# Side-chain swaps in a minibinder against nicotinamide-nucleotide amidase

Target, nicotinamide-nucleotide amidase from Pseudomonadota: MREEQLRQLSTAVGHKLKDRGAWVTCAESCTGGWVAKALTDIAGSSAYFDRGFVTYSNAAKHDLLGVKESTLAEHGAVSDAVVREMALGALRAANADFAVSISGVAGPDGGTTEKPVGTVWFAFAKRDGKVSATKQLFYGDRDEVRLQAAVFALQTLLDDFL

Starting minibinder, 94 residues: MTLREAIELALEEIAEARREHPDYADAADELYAEAEELLAALESGEMTEEEVADAFPYSLSKYNLILAGAGVLFYLTPDRGEYTFKRKRLYVNQ

Backbone model:
């Protein structure tokens, strides 16, 4: 799995967004901006992407996306509840039609029994108010986990939302 | 679908991917064997549904790192007490 595959996914996502006249945004934690990078690698991507959010700390999730401090305290940043709030916050802040949020444990440290290294939560929000969330457990080192998360986000957006 | 049904579908899709991509047969065969072991563990009760549902996505992810070279990805996604298994395609070398 390589960055070329991410570029191909981003190309397909961009075509679908242009066809709809739609805007996408993203809220990234563990992926560190790779989704935004992938989306903007495509020439002409300013037609469907104007901003993304790298909210690497809990404070940034709260300050930029309105993730509740109580949600972070109760569930932790890598959770169903937090990624739903991240996606809705990004959707609102970017005035987008679609938002994807990503929060996970890329490693090599930071895992627990309940959230082992490779645990990544995703949420997908639409302007019509629908939000879904899902979890994956990725194999590999830190960069492999992060790359797989970016691929999963774009693949899911492409196949299930566009 | 149930977890058992999702793993049974996965076995069919892995076998098909193996036939389509013989250069990746070793990775496909290893994933197939891991999926068979998990299905057997689920059916015998050796592993709980929760344990299998955690282990199978990890196995899929391990082999997705290799099979992506053939433009193949497999995902298991939980869905309100059920599961969705999907074979996805990457566009490689258009």
């Amino acid at each position: 799995m390589r960055e070329e595959q991410l570029r191909q996914l981003s190309t397909a996502v961009g075509h679908k967004l242009k066809d709809r006249g739609a805007w996408v945004t993203c809220a990234e934690s563990c992926t560190g901006g790779w989704v935004a990078k992938a989306l903007t690698d495509i020439a002409g991507s300013s037609a469907y992407f104007d901003r993304g959010f790298v909210t690497y700390s809990n404070a940034a999730k709260h300050d930029l996306l309105g993730v509740k401090e109580s949600t972070l305290a109760e569930h932790g940043a890598v959770s169903d509840a937090v990624v739903r709030e991240m996606a809705l916050g990004a959707l609102r802040a970017a005035n987008a039609d679609f938002a994807v949020s990503i929060s996970g444990v890329a490693g090599p440290d930071g895992g627990t029994t309940e959230k082992p290294v490779g645990t990544v939560w995703f949420a997908f929000a639409k302007r019509d108010g629908k939000v879904s969330a899902t979890k994956q457990l990725f194999y590999g080192d830190r960069d492999e986990v992060r790359l797989q998360a970016a691929v999963f986000a774009l693949q899911t957006l492409l196949d299930d939302f566009l | 679908m149930t977890l058992r049904e999702a793993i049974e579908l996965a076995l069919e899709e892995i076998a098909e991917a193996r036939r389509e991509h013989p250069d990746y047969a070793d990775a496909a065969d290893e994933l197939y064997a891991e999926a068979e072991e998990l299905l057997a563990a689920l059916e015998s009760g050796e592993m709980t549904e929760e344990e299998v549902a955690d282990a199978f996505p990890y196995s899929l992810s391990k082999y997705n790192l290799i099979l992506a070279g053939a433009g193949v990805l497999f995902y298991l996604t939980p869905d309100r007490g059920e599961y969705t298994f999907k074979r996805k395609r990457l566009y490689v070398n258009q």

The site spans a target strand and nearby helices. The binder's third helix lies across target Leu137, Phe138, Tyr139 and Gln148 and reaches the target's N-terminus. Its first strand runs beside target Thr134 and Gln136, while its second offers lysines to target Asp159 and Asp160.

All structures and binding outcomes here are computed predictions, not measurements. Each mutant is built on and compared with the template, meaning the best design so far.

## 1. K62V

Binder Lys62, in the third helix, rests against target Tyr139. With the K62V swap, the predicted outcome for binding is a steep decline, and the template stays.

Val62 still meets Tyr139, but binder Leu65 loses contact with target Glu144. Valine is short, branches close to the backbone and forms helices poorly, so it may unsettle this stretch.

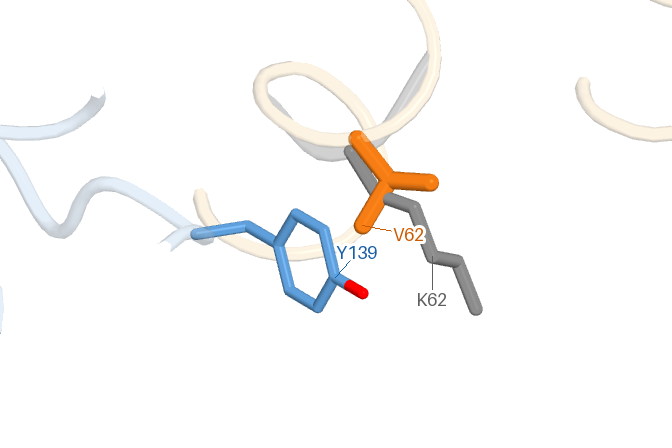
K62V beside target Tyr139, with the old side chain in gray, the new one in orange and the target residue in blue. Throughout, dashed lines are the polar contacts of just the one model drawn; a bond that most other predictions lack is treated as absent in the text.

## 2. L73T and Y75I

Both swaps fall in the binder's first strand, where Leu73 grazes target Met1, Val151 and Gln155, and Tyr75 leans on target Phe152. In the model, this mutant underperforms the template by a wide margin and is dropped.

Ile75 keeps the Phe152 contact, while Thr73 only brushes target Gln5. Binder Asp54 gains a salt bridge to target Lys135, but contacts to target Met1 and Asp160 are lost elsewhere. The smaller side chains may fill this surface less well, though their effects cannot be separated.

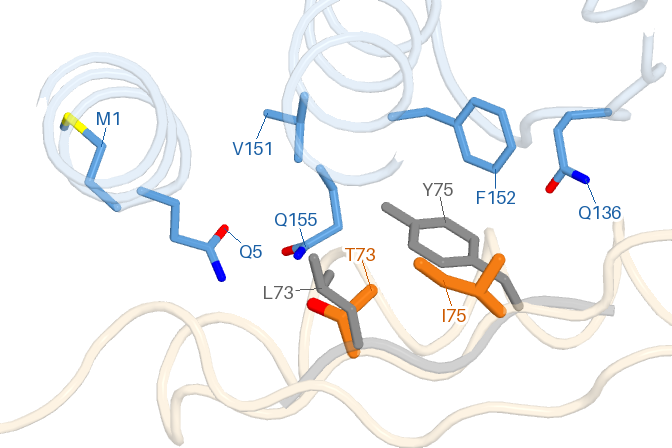
L73T and Y75I among target Met1, Gln5, Val151, Phe152 and Gln155.

## 3. K88R

Binder Lys88, in the second strand, lies against target Gln155 and Asp159 and forms salt bridges with Asp159 and Asp160. Adding K88R is expected to make binding tighter, so this mutant becomes the template.

Arg88 has the same partners. Its broad guanidinium group may fit them better, but the contacts alone do not explain the gain.

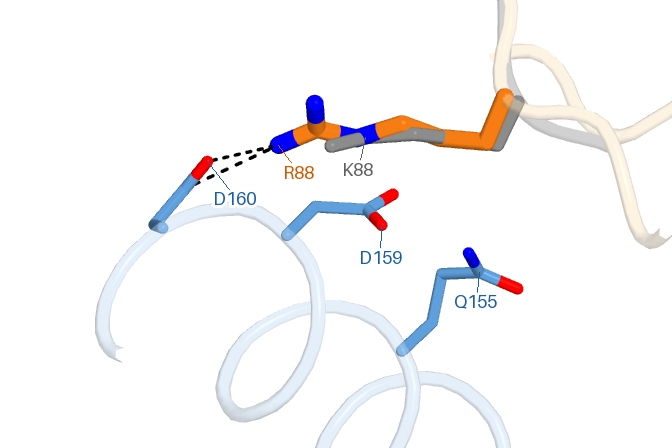
K88R with target Gln155, Asp159 and Asp160.

## 4. L90F

Binder Leu90 sits in a loop against Gln5, Gln8 and Leu9 of the target's N-terminal helix. The swap to phenylalanine brings a decline in predicted binding and is not kept.

Phe90 retains only Gln5. A flat, rigid ring probably follows this helix surface less closely than leucine does.

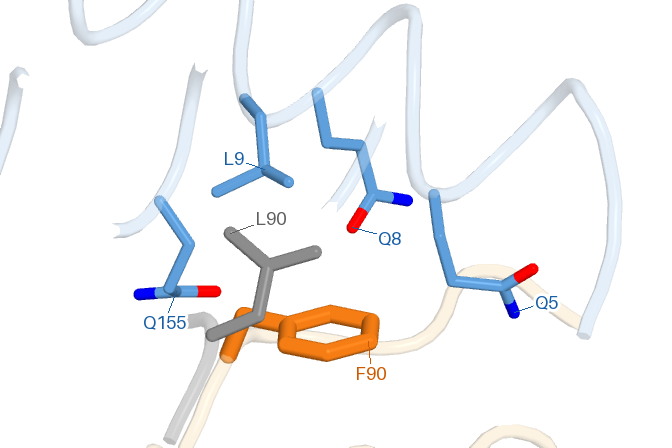
L90F near target Gln5, Gln8, Leu9 and Gln155.

## 5. Y58E and L65V

In the binder's third helix, Tyr58 covers target Leu137, Phe138 and Tyr139. Binder Leu65 touches target Tyr139, Glu144 and Gln148 and shares a backbone hydrogen bond with Met1. The double mutant is predicted to fall far short of the template.

Glu58 loses Phe138, and Val65 keeps only the backbone bond. Valine looks too short to reach leucine's partners, but either swap could contribute.

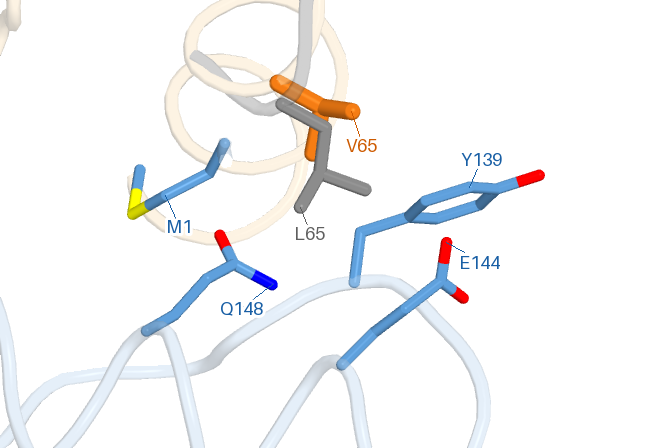
L65V with target Met1, Tyr139, Glu144 and Gln148.

## 6. I66V

Binder Ile66, also in the third helix, makes only glancing contact with target Met1. Trimming it to valine should leave modelled binding about the same, and the template stands.

Val66 has no lasting target contact, suggesting that the missing methyl group contributes little.

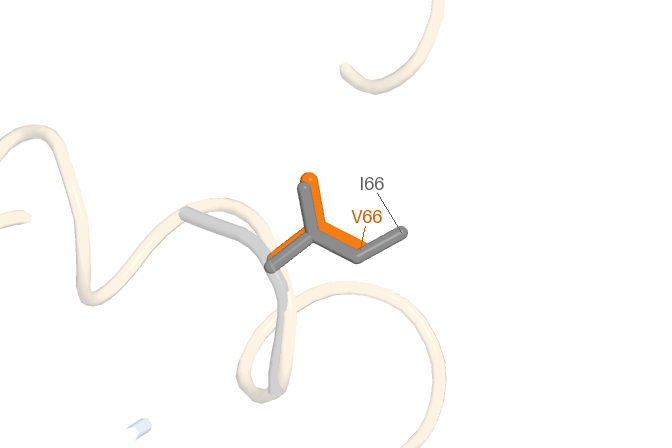
I66V, with no target residue near enough to show.

## 7. L76N

Binder Leu76, in the first strand, hydrogen-bonds to target Gln136 through its backbone. It is swapped for asparagine, and the computed outcome is a decline in binding.

Asn76 hardly reaches Gln136. Since the lost bond belongs to the backbone, the effect is probably indirect: asparagine favors strands less and may shift this one in the present template.

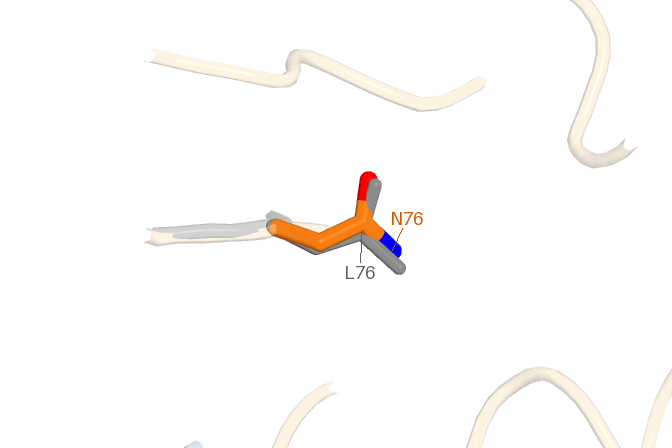
L76N, with no target residue in drawing range.

## 8. A68I

Binder Ala68 tucks the third helix against target Met1 and Gln5. Assessed in the model, A68I underperforms the template.

Ile68 engages target Gln5 and Val151 but leaves Met1. Binder Leu65 also trades its bond with Met1 for contacts with target Arg2. The extra bulk seems to displace the target's N-terminus.

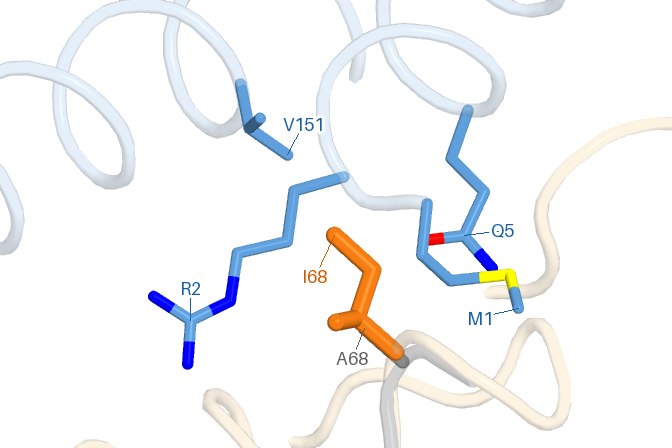
A68I among target Met1, Arg2, Gln5 and Val151.

## 9. V92P

Binder Val92, in the C-terminal loop, skims target Gln8. Adding V92P is predicted to make little difference to binding, so valine stays.

Pro92 holds no steady contact, while binder Tyr91 settles against Gln8. This edge of the interface appears tolerant.

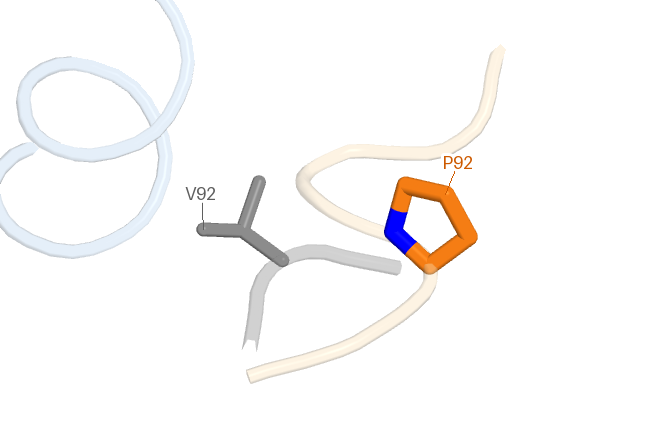
V92P, with the old binder overlaid on the new pose and no target residue close enough to draw.

## 10. P57N

Binder Pro57, in the third helix, lightly touches target Leu137. With asparagine swapped in, the predicted outcome is an improvement in binding, and this mutant becomes the template.

Asn57 hydrogen-bonds to target Gln136. The backbones of binder Tyr58 and Pro78 gain bonds to target Leu137 and Thr134, respectively, and binder Asp54 pairs with target Lys135, although binder Leu65 leaves target Glu144. Replacing proline with a polar side chain may let the helix seat better along the target strand.

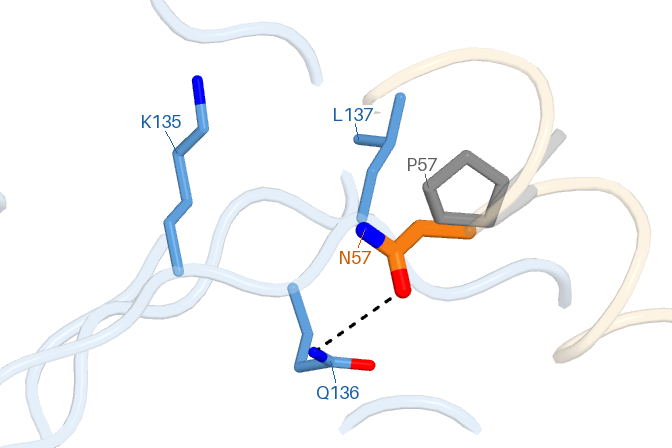
P57N beside target Lys135, Gln136 and Leu137.

## 11. Y58V and L76N

Binder Tyr58 covers target Leu137 through Tyr139 and bonds to the Leu137 backbone, while the backbone of binder Leu76 bonds to target Gln136. The double mutant performs like the template in the prediction and is not carried forward.

Val58 loses Phe138 and the backbone bond, but Asn76 keeps its bond this time. Binder Asp54 and Asn57 pick up target Leu137 as links to target Lys135 and Thr134 drop away. This rearrangement may compensate for the losses, and the earlier cost of L76N appears to depend on context.

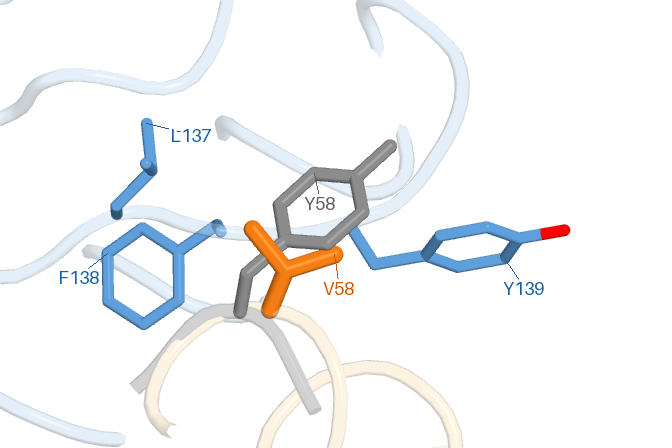
Y58V against target Leu137, Phe138 and Tyr139.

## 12. R88E

In this template, binder Arg88 touches target Gln155 and forms a salt bridge with Asp159. Reversing its charge with R88E is expected to leave binding much the same, and arginine is retained.

Glu88 keeps Gln155 but puts a negative charge near Asp159. The contacts do not explain why this is tolerated, and the result cautions against crediting the K88R gain to salt bridges alone.

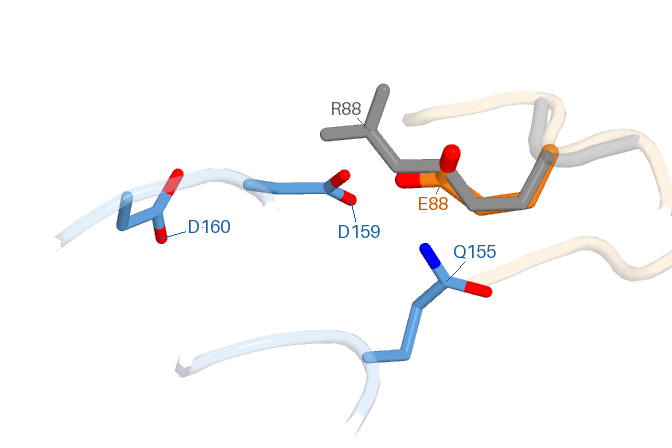
R88E facing target Gln155, Asp159 and Asp160.

## 13. L73K and L76F

In the binder's first strand, Leu73 now rests on target Met1, and Leu76 has its backbone bond to target Gln136. With both swaps made, predicted binding declines sharply.

Phe76 keeps the bond, but Lys73 only grazes target Gln5 and Val151. The binder's third helix loses contacts with target Met1, Gln5 and Gln148, despite gains elsewhere that include a salt bridge from binder Arg80 to target Asp80. A charge in leucine's partly nonpolar surroundings is a plausible cause, though Phe76 may share the blame.

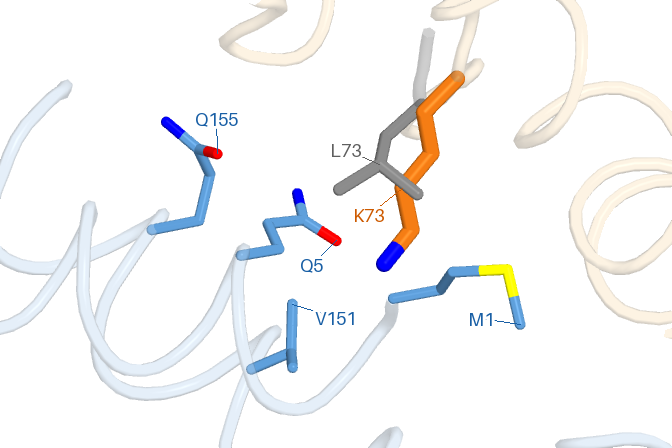
L73K near target Met1, Gln5, Val151 and Gln155.

## 14. L73Y

Binder Leu73, in contact with target Met1, is now swapped alone. The tyrosine mutant is computed to underperform the template.

Tyr73 hydrogen-bonds to target Gln155 but leaves Met1, and binder Leu65 loses its backbone bond to that residue. The same bond disappears in the Thr73 and Lys73 mutants, suggesting that leucine helps position the target's N-terminus.

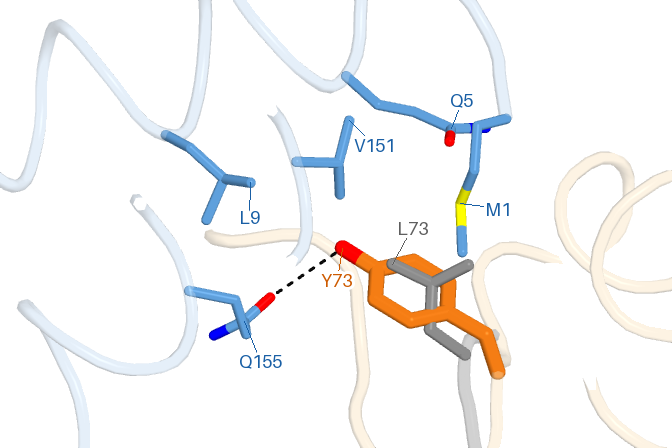
L73Y among target Met1, Gln5, Leu9, Val151 and Gln155.

## 15. P78S and D79E

Further along the first strand, binder Pro78 bonds through its backbone to target Thr134, and binder Asp79 scarcely reaches target Ala133. Adding both swaps should make predicted binding tighter, and the pair enters the template.

Ser78 preserves the backbone bond. Glu79 forms a salt bridge with target Arg84, lies against Ser132 and bonds to the Ala133 backbone, while binder Thr77 gains target Phe152. Glutamate's longer reach and relief from proline's constraint may both help, but neither swap is tested alone.

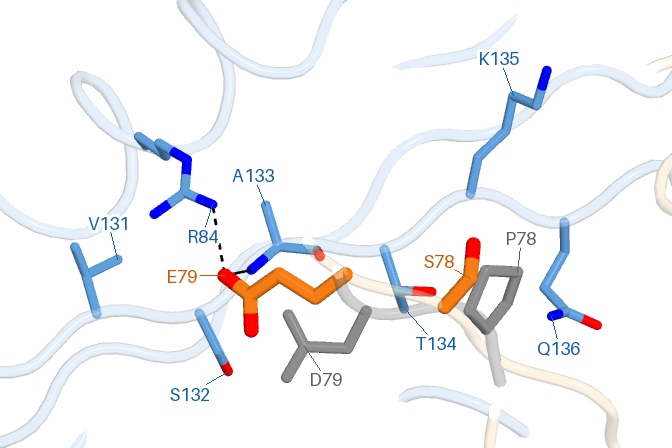
P78S and D79E with target Arg84 and Val131 through Gln136.

## 16. N57K and L65M

In the third helix, binder Asn57 bonds to target Gln136, while binder Leu65 touches target Tyr139 and Gln148 and bonds to the Met1 backbone. The two swaps yield essentially no change in predicted binding, so the template stands.

Lys57 bonds to the backbone of target Lys135 instead. Met65 keeps leucine's contacts and adds target Glu144, while binder Thr77 loses target Thr134. These exchanges may balance out.

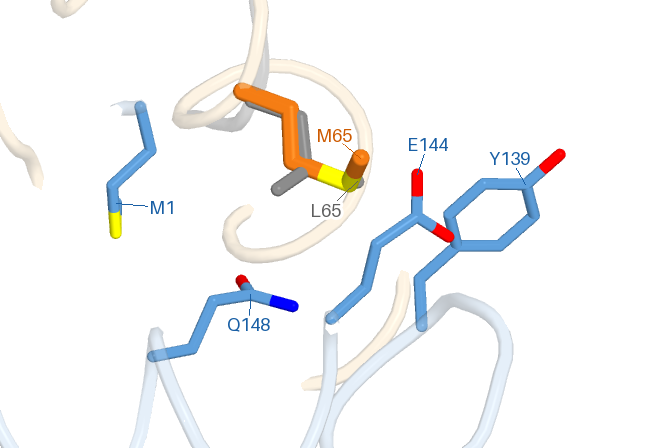
L65M beside target Met1, Tyr139, Glu144 and Gln148.

## 17. D23E and Y75W

Binder Asp23 lies in a loop with no stable target contact, while binder Tyr75 meets target Phe152 and Gln155. In the model, this mutant underperforms the template and is dropped.

Glu23 remains unengaged. Trp75 keeps Phe152 and exchanges Gln155 for target Phe138. Binder Glu50 pairs with target Lys135, but binder Thr77 and Leu90 lose target Thr134 and Leu9, respectively. The larger ring may disturb neighboring packing, although its effect is not isolated.

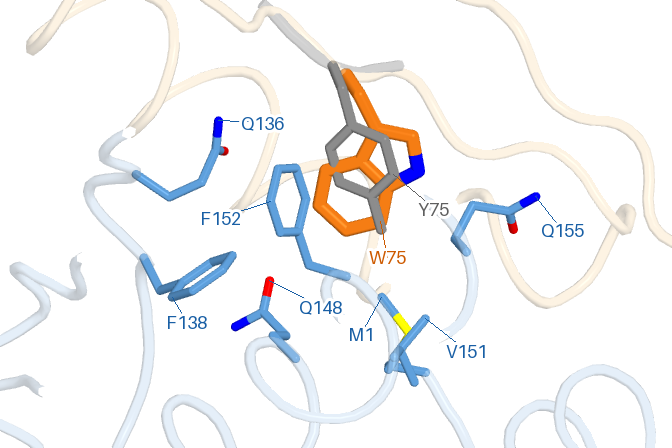
Y75W among target residues including Phe138, Phe152 and Gln155.

## The resulting design

The best design is mutant 15, which carries P57N, P78S, D79E and K88R. It is predicted to bind far better than the start, with a confidently modelled interface.

Final sequence: MTLREAIELALEEIAEARREHPDYADAADELYAEAEELLAALESGEMTEEEVADAFNYSLSKYNLILAGAGVLFYLTSERGEYTFKRRRLYVNQ

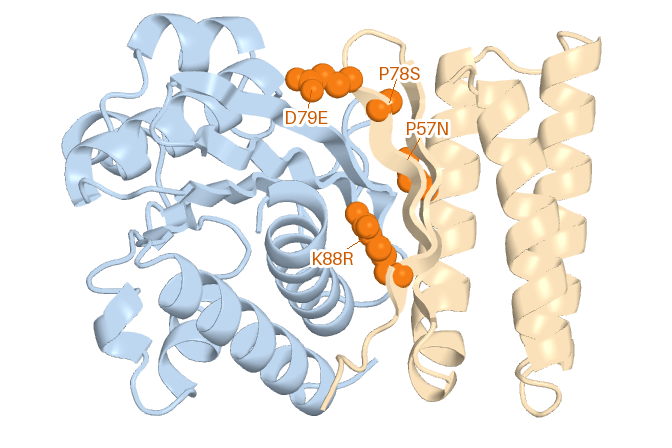
The final complex, with the target in pale blue, the binder in pale orange and side chains that differ from the start as orange spheres.

## What this target wants from a binder

The predictions favor a binder helix seated along target Gln136 through Tyr139. It suits a hydrogen-bonding side chain at binder position 57, Lys62 rather than valine, and the reach of leucine or methionine at 65. Binder Tyr58 and Ser61 also carry this contact, though Val58 is tolerated in one double mutant and Ser61 is untested.

Near the target's N-terminal helix, the predictions favor modest nonpolar side chains: binder Ala68, Leu73 and Leu90. Avoid extra bulk at these positions, and be wary of polar or charged residues at 73.

Along the binder's strands, they favor Tyr75 against target Phe152, intact backbone bonds at 76 and 78, and the Ser78–Glu79 pair reaching toward target Arg84. Arginine is preferred to lysine at binder position 88, although positive charge there does not appear essential.